Client: The site I'm looking at has an exposed phenylalanine on a beta strand, with an arginine close by. The target is a bacterial right-handed beta helix domain-containing protein, and the binder is a helical minibinder of 94 residues.

Target: MPRAPFLSSRGWAALIVCASAALASSGAWAQATRTWVSGVGDDVNPCSRTAPCKTFAGAIAKTAANGEINVLDPAGVGGVTITKSMQVDGTGVLAGVLVSGTAGITINAGVSDTVVLRDLDIVGNGTGTFGVRIFQAGKVVLDNVRIQGFTQAAVKVETSATSVSVLVQRSQLLGNAVPAQGEPERAAISVQSTTAQVYLSNTTVFGNDKAFNAVAGGKITSFNNNRVMGNTQDSAPTDTVYER

Starting binder: SILRRIKLQVRDTAKAQKRLQKQIPKDEEIDKKIKKVEKINKEIKTLEELRENIDEIQDLLEEVADSLEEKGVDVDNLENSLIELDILVNMMNQ

A model of the two together, with the target as the first chain:
Amino acid sequence: MPRAPFLSSRGWAALIVCASAALASSGAWAQATRTWVSGVGDDVNPCSRTAPCKTFAGAIAKTAANGEINVLDPAGVGGVTITKSMQVDGTGVLAGVLVSGTAGITINAGVSDTVVLRDLDIVGNGTGTFGVRIFQAGKVVLDNVRIQGFTQAAVKVETSATSVSVLVQRSQLLGNAVPAQGEPERAAISVQSTTAQVYLSNTTVFGNDKAFNAVAGGKITSFNNNRVMGNTQDSAPTDTVYER
Amino acid sequence: SILRRIKLQVRDTAKAQKRLQKQIPKDEEIDKKIKKVEKINKEIKTLEELRENIDEIQDLLEEVADSLEEKGVDVDNLENSLIELDILVNMMNQ
């Protein structure tokens, strides 16, 4: 036994954490390239399709960088912070991300990381703050994502010193940032980074407060195939381009 | 500005705690801590005042979250909100 069993509870916890880190290092190296989450899962599971995890946090820990988290059912899962290159995929089930009082999906990944969100229904129910909140990444893709009922923004980009490229395509941004109260940055898409680039394609922006808001230097580039209507302010994107 | 973004995050976290507090019988110590956070946050007007007070604010918010969890409240969404606050505070300190 390398340690005395009568160390203080905090000292024993630290020693357990050191020994657990050695064992967890062995286990952590066995991360999977594909994992699964279900509302009836359990985070002690390996996050396999037949033994899914319950939370995104549990699944992220078991998913390799550049791996994929698959959501198995529409019962909805809570929010998450994504810290590495990853895809979250609700294909086939229109997976729900249901939150109260927080962001749905927060992205704080490396400056060269790519995050893909596909086939998700992200629901704030009038109390969630942001649908997708981006503090740091290299590239972010939202593909066939519905974002609804957030109080501040559907998509918020607030990276500091680094640029990020965000593509929002085939998506729906519905009823966000309403009722309009106080904060000037509120919008369906709010870019509060002077170096961020957001591209918008085949997307509906409906029933929000402001459709778009960007600080000087930030870009919201719309392809000429979006539907922006019925917002309190159907503001213009920073640029419009044709498809090639 | 970073000052406004942090003050909004603190406000929104405190509002989330007040919503969760409704799941338990009234607890005067939790209520006092939430009200103290709200008061300090409202009084902060400058980035320097924020720097002077943010450690106390974060400590109080974490203490309330711990107390709610001890009483059986699901605080997963609240933990996410606190992570977001940490990210913003780190941005301020860069």

Consultant: Those are the target's Phe135 and Arg133, and the binder meets the site with helices 1 and 4. None of these binders has been made or tested, so all structures and binding effects are predictions. Each design is compared with the baseline, the best one so far.

Client: Does Asn77Leu improve binding to the target?

Consultant: No, it is a predicted regression. Asn77, on helix 4, rests against the target's Thr102. Leucine touches Ser100 instead, the binder shifts, and its Met91 loses contact with the target's Ser160. This small, polar loop may be a poor home for a greasy side chain.

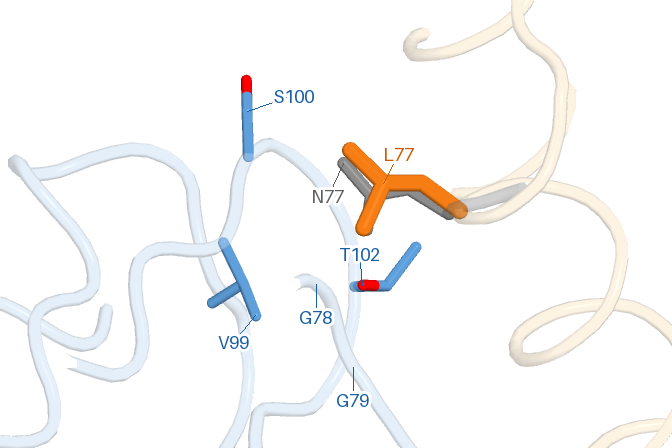
Asn77Leu near the target's Ser100 and Thr102, with the old side chain gray, the new one orange and target residues blue. Throughout, dashed lines are the polar contacts of just the one model drawn; the text follows the consensus of the predictions, so the two can differ.

Client: How does predicted affinity change with Glu84Phe?

Consultant: It falls sharply, and no reliable bound structure emerges. Glu84, on helix 4, forms a salt bridge with the target's Arg133 and a hydrogen bond with Thr106. Phenylalanine can make neither, and probably crowds a spot that suits a carboxylate.

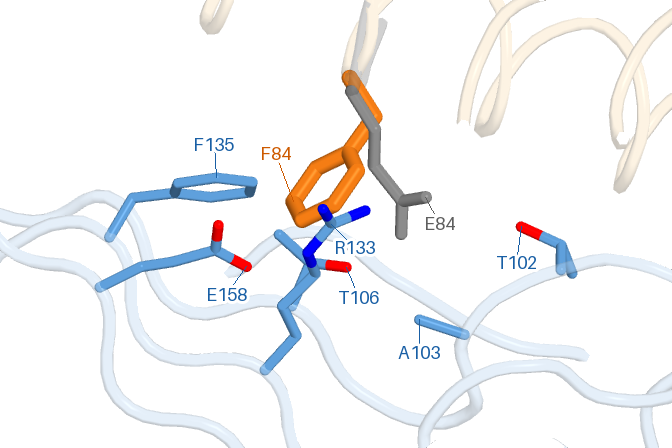
Glu84Phe laid onto the earlier pose, beside the target's Thr106, Arg133 and Phe135.

Client: Does Arg4Gln+Leu88Lys improve complementarity at the interface?

Consultant: No, predicted binding is much worse, with no trustworthy pose. Arg4, on helix 1, pairs with the target's Glu185, while Leu88, on helix 4, lies against Phe135. The design removes a charge from one and puts a charge in place of the other's hydrophobic contact. Either could be responsible.

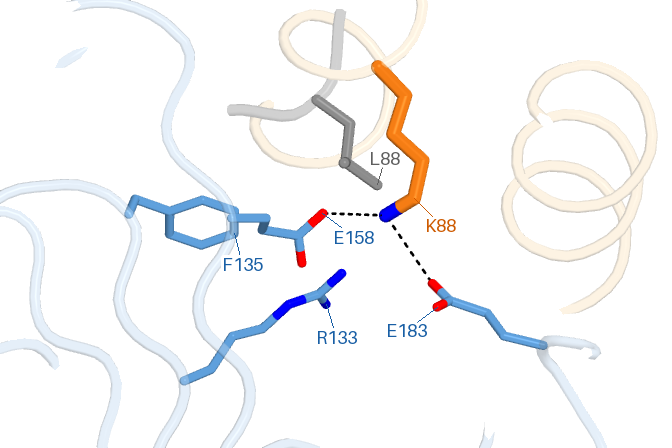
Leu88Lys near the target's Arg133, Phe135 and Glu158.

Client: Does Asn80Met+Ile87Val compromise binding relative to the baseline?

Consultant: Yes, severely, in the prediction. On helix 4, methionine trades Asn80's contact with the target's Thr102 for Gly79 and Val80. Valine keeps Ile87's contact with Phe135 but no longer reaches Asn108. The binder shifts and helix 3 picks up the target's Arg3, but those new contacts evidently don't compensate.

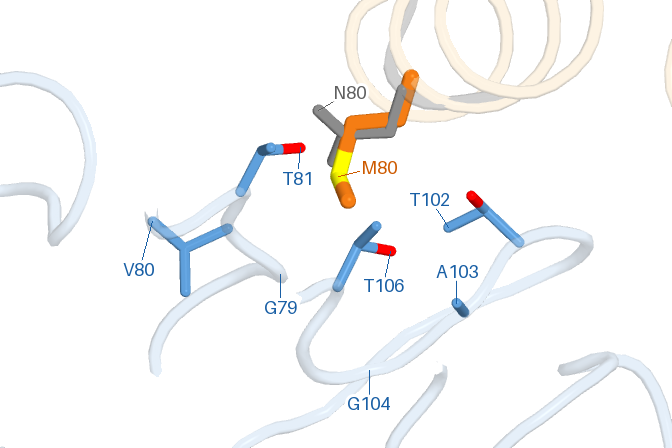
Asn80Met among the target's Gly79, Val80 and Thr102.

Client: Could Arg4Tyr+Arg19Leu cost the binder some of its grip?

Consultant: No, the predicted grip stays about as before, and the baseline stands. Tyrosine gives up the salt bridge to the target's Glu185 but lies along Glu183, Pro184 and Glu185. The pose shifts and the binder's Arg5 now pairs with Glu185, which may offset the loss. Farther along helix 1, position 19 only grazes the target with either residue.

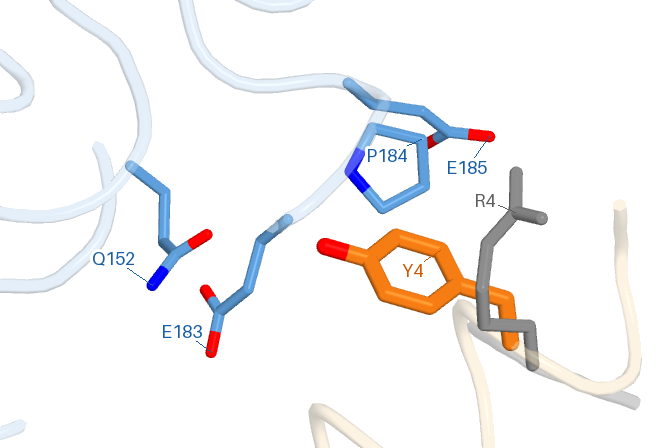
Arg4Tyr beside the target's Glu183, Pro184 and Glu185.

Client: Is Glu84Met+Ile87Arg an improvement?

Consultant: No, it is a large predicted regression, and the binder finds no convincing placement. Methionine cannot replace Glu84's polar bonds. Arginine swaps Ile87's snug contact with the target's Asn108 and Phe135 for a positive charge not far from Arg133. Both changes plausibly hurt.

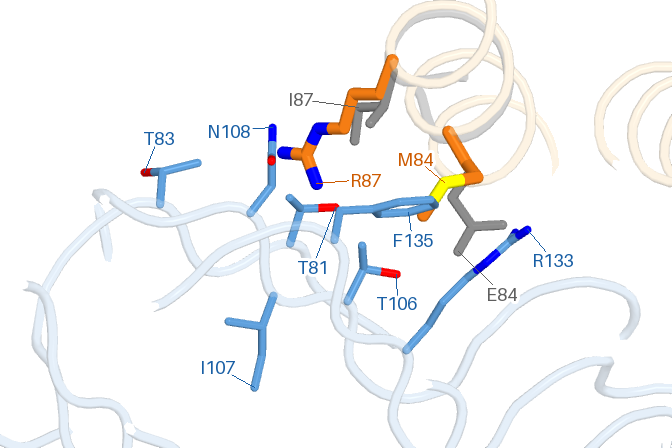
Glu84Met+Ile87Arg laid onto the earlier pose, near the target's Thr106, Asn108, Arg133 and Phe135.

Client: What happens to predicted affinity with Met91Arg?

Consultant: It rises, and this becomes the baseline. Near the end of helix 4, Met91 simply leans on the target's Phe135 and Ser160. Arginine hydrogen bonds to the backbone of Phe135 and Glu158, so a long donor seems to suit the carbonyl oxygens there. Elsewhere, the binder's Arg5 gains a salt bridge to Glu185, and its Asn80 engages Val80 and Thr81.

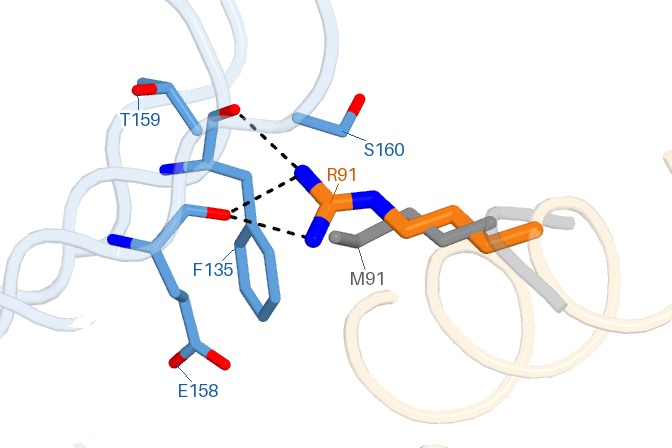
Met91Arg beside the target's Phe135, Glu158 and Ser160.

Client: Does Leu78Phe+Arg91Thr make a better fit?

Consultant: No, predicted binding worsens. Position 78, on helix 4, only brushes the target's Thr102 before and after. Threonine loses Arg91's backbone hydrogen bonds and makes no lasting contact. That is the more visible loss, though the phenylalanine may contribute too.

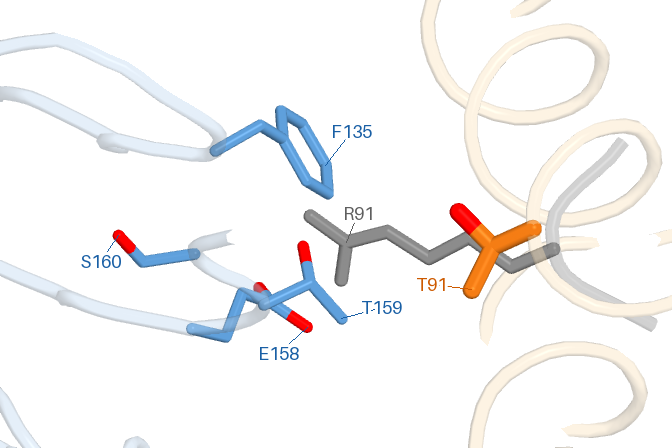
Arg91Thr near the target's Phe135, Glu158 and Ser160.

Client: Does Asn77Trp+Glu84Phe set binding back?

Consultant: Yes, it is predicted to be far worse, without a dependable pose. In this baseline, Asn77 hydrogen bonds to the backbone of the target's Gly79 and touches Val99 and Thr102, while Glu84 holds Thr106 and Arg133. Glu84Phe is already very damaging alone, so all we learn about tryptophan is that it offers no rescue.

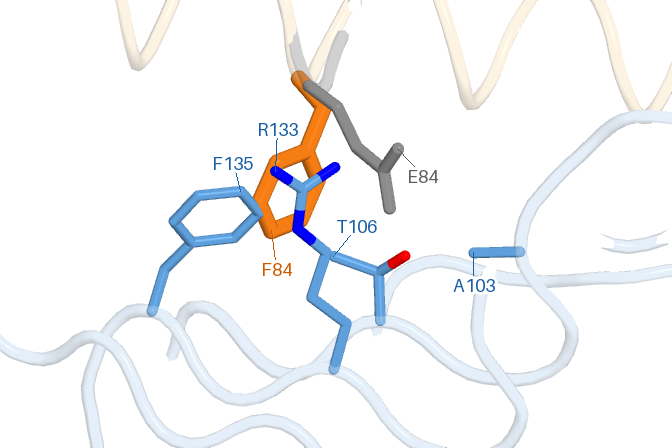
Glu84Phe laid onto the earlier pose, facing the target's Ala103, Thr106, Arg133 and Phe135.

Client: Could Leu78Ile+Leu88Pro loosen the grip?

Consultant: Yes, the predicted grip loosens greatly, and no credible complex forms. Leu78 is marginal to the interface, but Leu88 covers the target's Phe135. Proline is the likelier cause, since it removes that side chain and lacks the backbone NH that helix 4 needs.

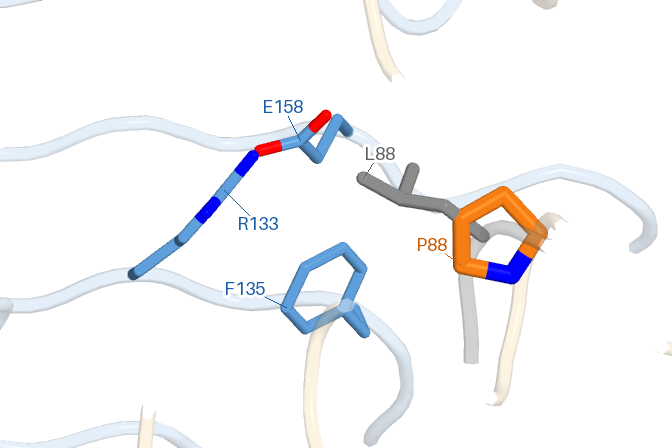
Leu88Pro laid onto the earlier pose, near the target's Arg133, Phe135 and Glu158.

Client: Does Asn77Asp+Leu82Ala represent an improvement?

Consultant: Yes, a predicted improvement, and both substitutions join the baseline. Aspartate still touches the target's Val99 and Thr102, but its backbone hydrogen bond goes to Ser100 rather than Gly79, and carboxylates are good partners for a loop's NH groups. The pose shifts, bringing the binder's Asn80, Ser81 and Glu84 onto Thr102 at the expense of some other packing. Position 82 has no lasting target contact either way, but alanine could affect how helix 4 sits, so the credit can't be divided.

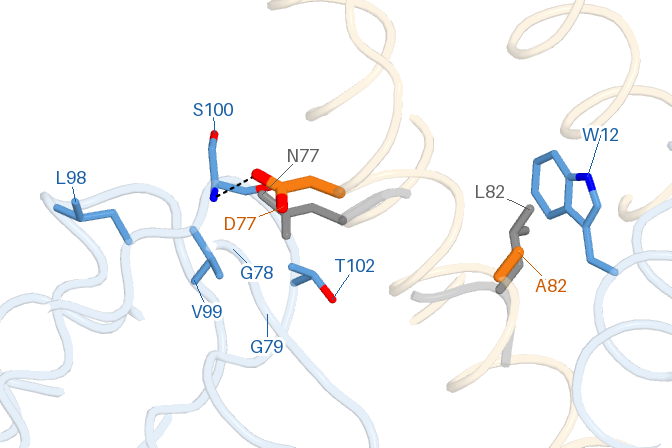
Asn77Asp+Leu82Ala, with the target's Gly79, Val99, Ser100 and Thr102.

Client: Describe the change in predicted affinity from Ile87Val alone.

Consultant: It falls. Valine again touches the target's Phe135 but misses Asn108. The binder shifts, and its Arg11 loses a salt bridge to Glu183. Isoleucine's extra carbon appears to fill space that helps seat the helix.

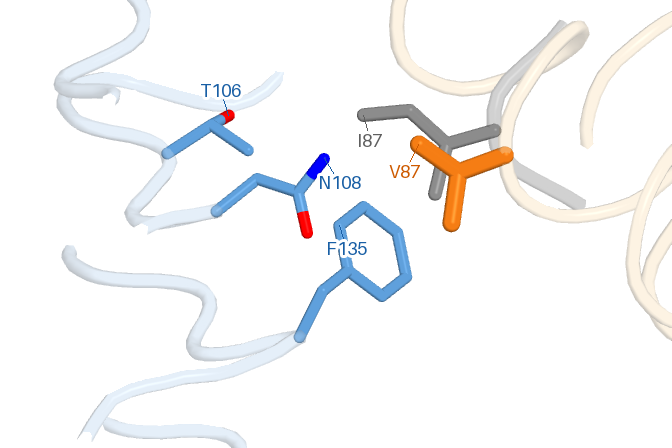
Ile87Val beside the target's Thr106, Asn108 and Phe135.

Client: Does Arg19Glu+Gln58Asp improve complementarity?

Consultant: No, computed binding worsens. Arg19 now rests on the target's Thr127, whereas glutamate just skims Ser100. On helix 3, aspartate loses Gln58's faint contact with the target's Arg10. The pose shifts, and the binder's Asn80, Ser81 and Glu84 all let go of Thr102. That may be the real cost, whichever substitution triggers it.

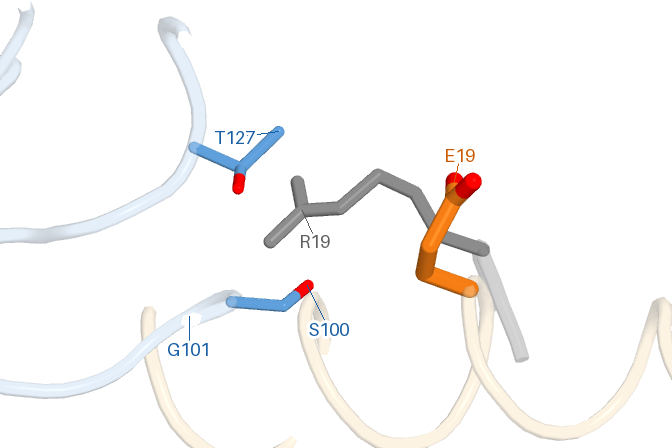
Arg19Glu near the target's Ser100, Gly101 and Thr127.

Client: Does Asp86Glu+Arg91Ile compromise binding?

Consultant: No, it roughly matches the baseline in the prediction and isn't kept. Position 86, on helix 4, has no steady partner on the target with either acid. Isoleucine drops Arg91's backbone hydrogen bonds and hardly reaches Phe135, and the binder's Glu84 loses its bond to Thr106. The contacts don't explain the tie, which cautions against calling Arg91 essential.

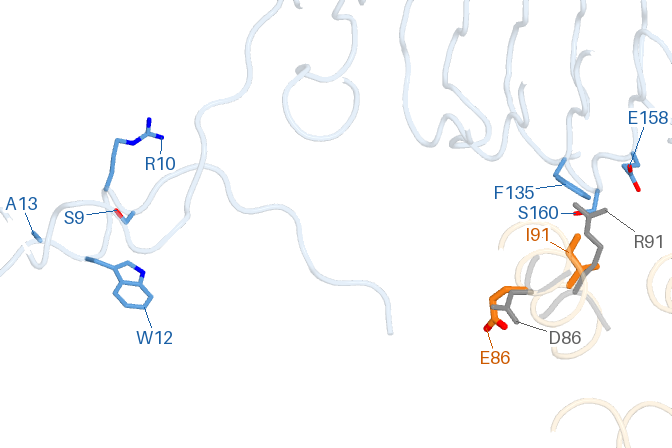
Asp86Glu+Arg91Ile, with the target's Arg10, Trp12, Phe135 and Glu158.

Client: Could Lys32Glu weaken the hold on the target?

Consultant: No, the expected hold is about the same, so Lys32 stays. It sits on helix 2, away from the target, which is presumably why reversing its charge matters so little.

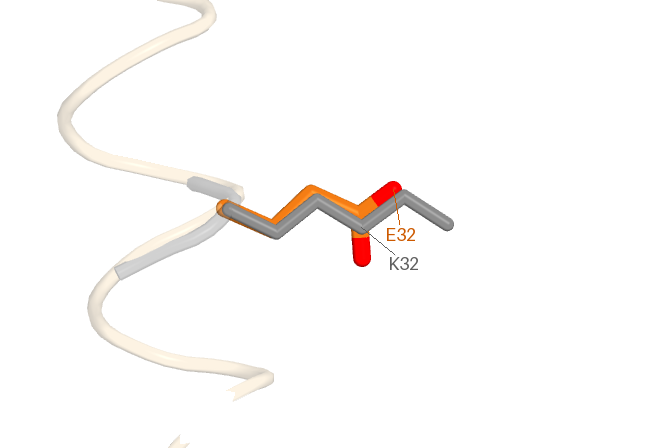
Lys32Glu, with no target residue close enough to be drawn.

Client: Is Glu62Asn+Asp66Glu an improvement?

Consultant: No, predicted binding is neither better nor worse, and the baseline is unchanged. On helix 3, Glu62 grazes the target's Ser8 and Asp66 has no regular contact. Both replacements touch the target's Phe6, as do the binder's Ala65 and Val75, and its Asp74 pairs with the target's Arg10. That N-terminal stretch may be too mobile to reward extra contacts.

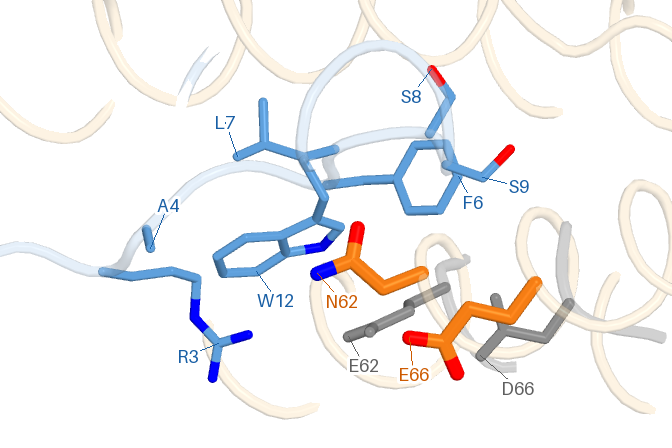
Glu62Asn+Asp66Glu near the target's Phe6, Ser8 and Trp12.

Client: How does predicted affinity respond to Arg5Asn+Asp12Tyr?

Consultant: It rises, and the pair enters the baseline. On helix 1, Asp12 touches the target's Thr129 and hydrogen bonds to Gln152. Tyrosine does both and also spreads its ring over Phe130 and Gln152. Asparagine gives up Arg5's salt bridges to Glu158 and Glu185, but in the shifted pose the binder's Arg4 adds one to Glu183 and its Arg91 settles against Ser160. The binder's Glu84 loses its bonds to Ala103 and Thr106. The ring's broader contact is an appealing explanation, though neither substitution appears alone.

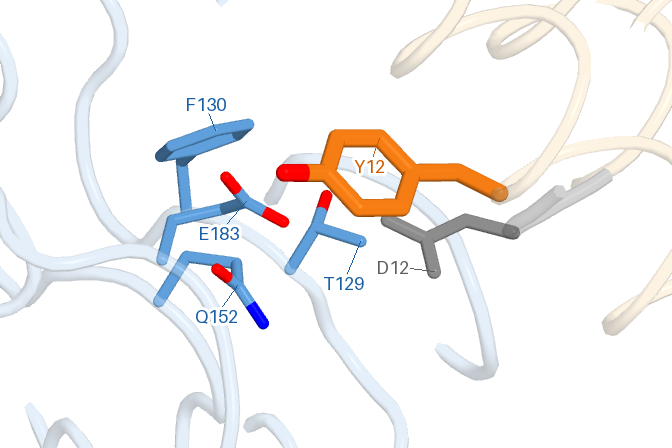
Asp12Tyr among the target's Thr129, Phe130 and Gln152.

Client: Does Tyr12Leu+Arg91Lys improve the fit?

Consultant: No, predicted binding is essentially unchanged, so neither is carried forward. Leucine covers the target's Thr129, Phe130 and Gln152 without tyrosine's hydrogen bond. Lysine keeps the backbone bonds to Phe135 and Glu158, losing Ser160 but leaning on Phe135, and the binder's Glu84 regains Ala103. This suggests that covering the patch matters more at position 12 than the hydroxyl does.

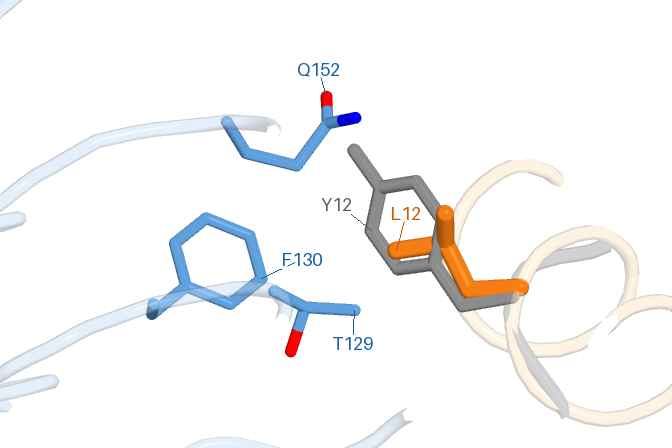
Tyr12Leu, with the old binder laid onto the new pose, beside the target's Thr129, Phe130 and Gln152.

Client: Which design comes out best overall?

Consultant: The one carrying Arg5Asn+Asp12Tyr+Asn77Asp+Leu82Ala+Met91Arg. It is predicted to bind far better than the start, with a confidently modelled interface.

Final binder: SILRNIKLQVRYTAKAQKRLQKQIPKDEEIDKKIKKVEKINKEIKTLEELRENIDEIQDLLEEVADSLEEKGVDVDDLENSAIELDILVNRMNQ

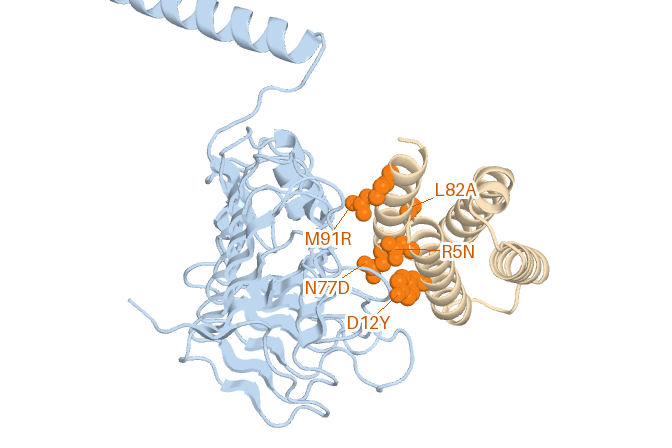
The whole final complex, with the target pale blue, the binder pale orange and side chains that differ from the start as orange spheres.

Client: So what does this target want from a binder?

Consultant: The predictions favor a core on helix 4: glutamate at 84 paired with the target's Arg133, isoleucine at 87 spanning Asn108 and Phe135, and leucine at 88 against Phe135. Every design that changes one of these fares worse, although position 88 is only changed in combination.

On either side, they favor a small polar residue such as aspartate at 77, facing the target's Ser100 and Thr102, and a long donor such as arginine or lysine at 91, reaching the backbone of Phe135 and Glu158. The preference at 91 is softer, since a design with isoleucine ties. On helix 1, they favor tyrosine or leucine at 12 over the target's Thr129, Phe130 and Gln152. The binder's Arg4 and Arg11 complement the acidic loop at Glu183 and Glu185, though Arg4 looks replaceable.

They argue against hydrophobic residues at 77 or 84, a shorter side chain at 87, charge at 87 or 88, proline within helix 4, and changes that pull that helix off the target's Thr102. Extra contacts with the target's N-terminal stretch bring no predicted gain.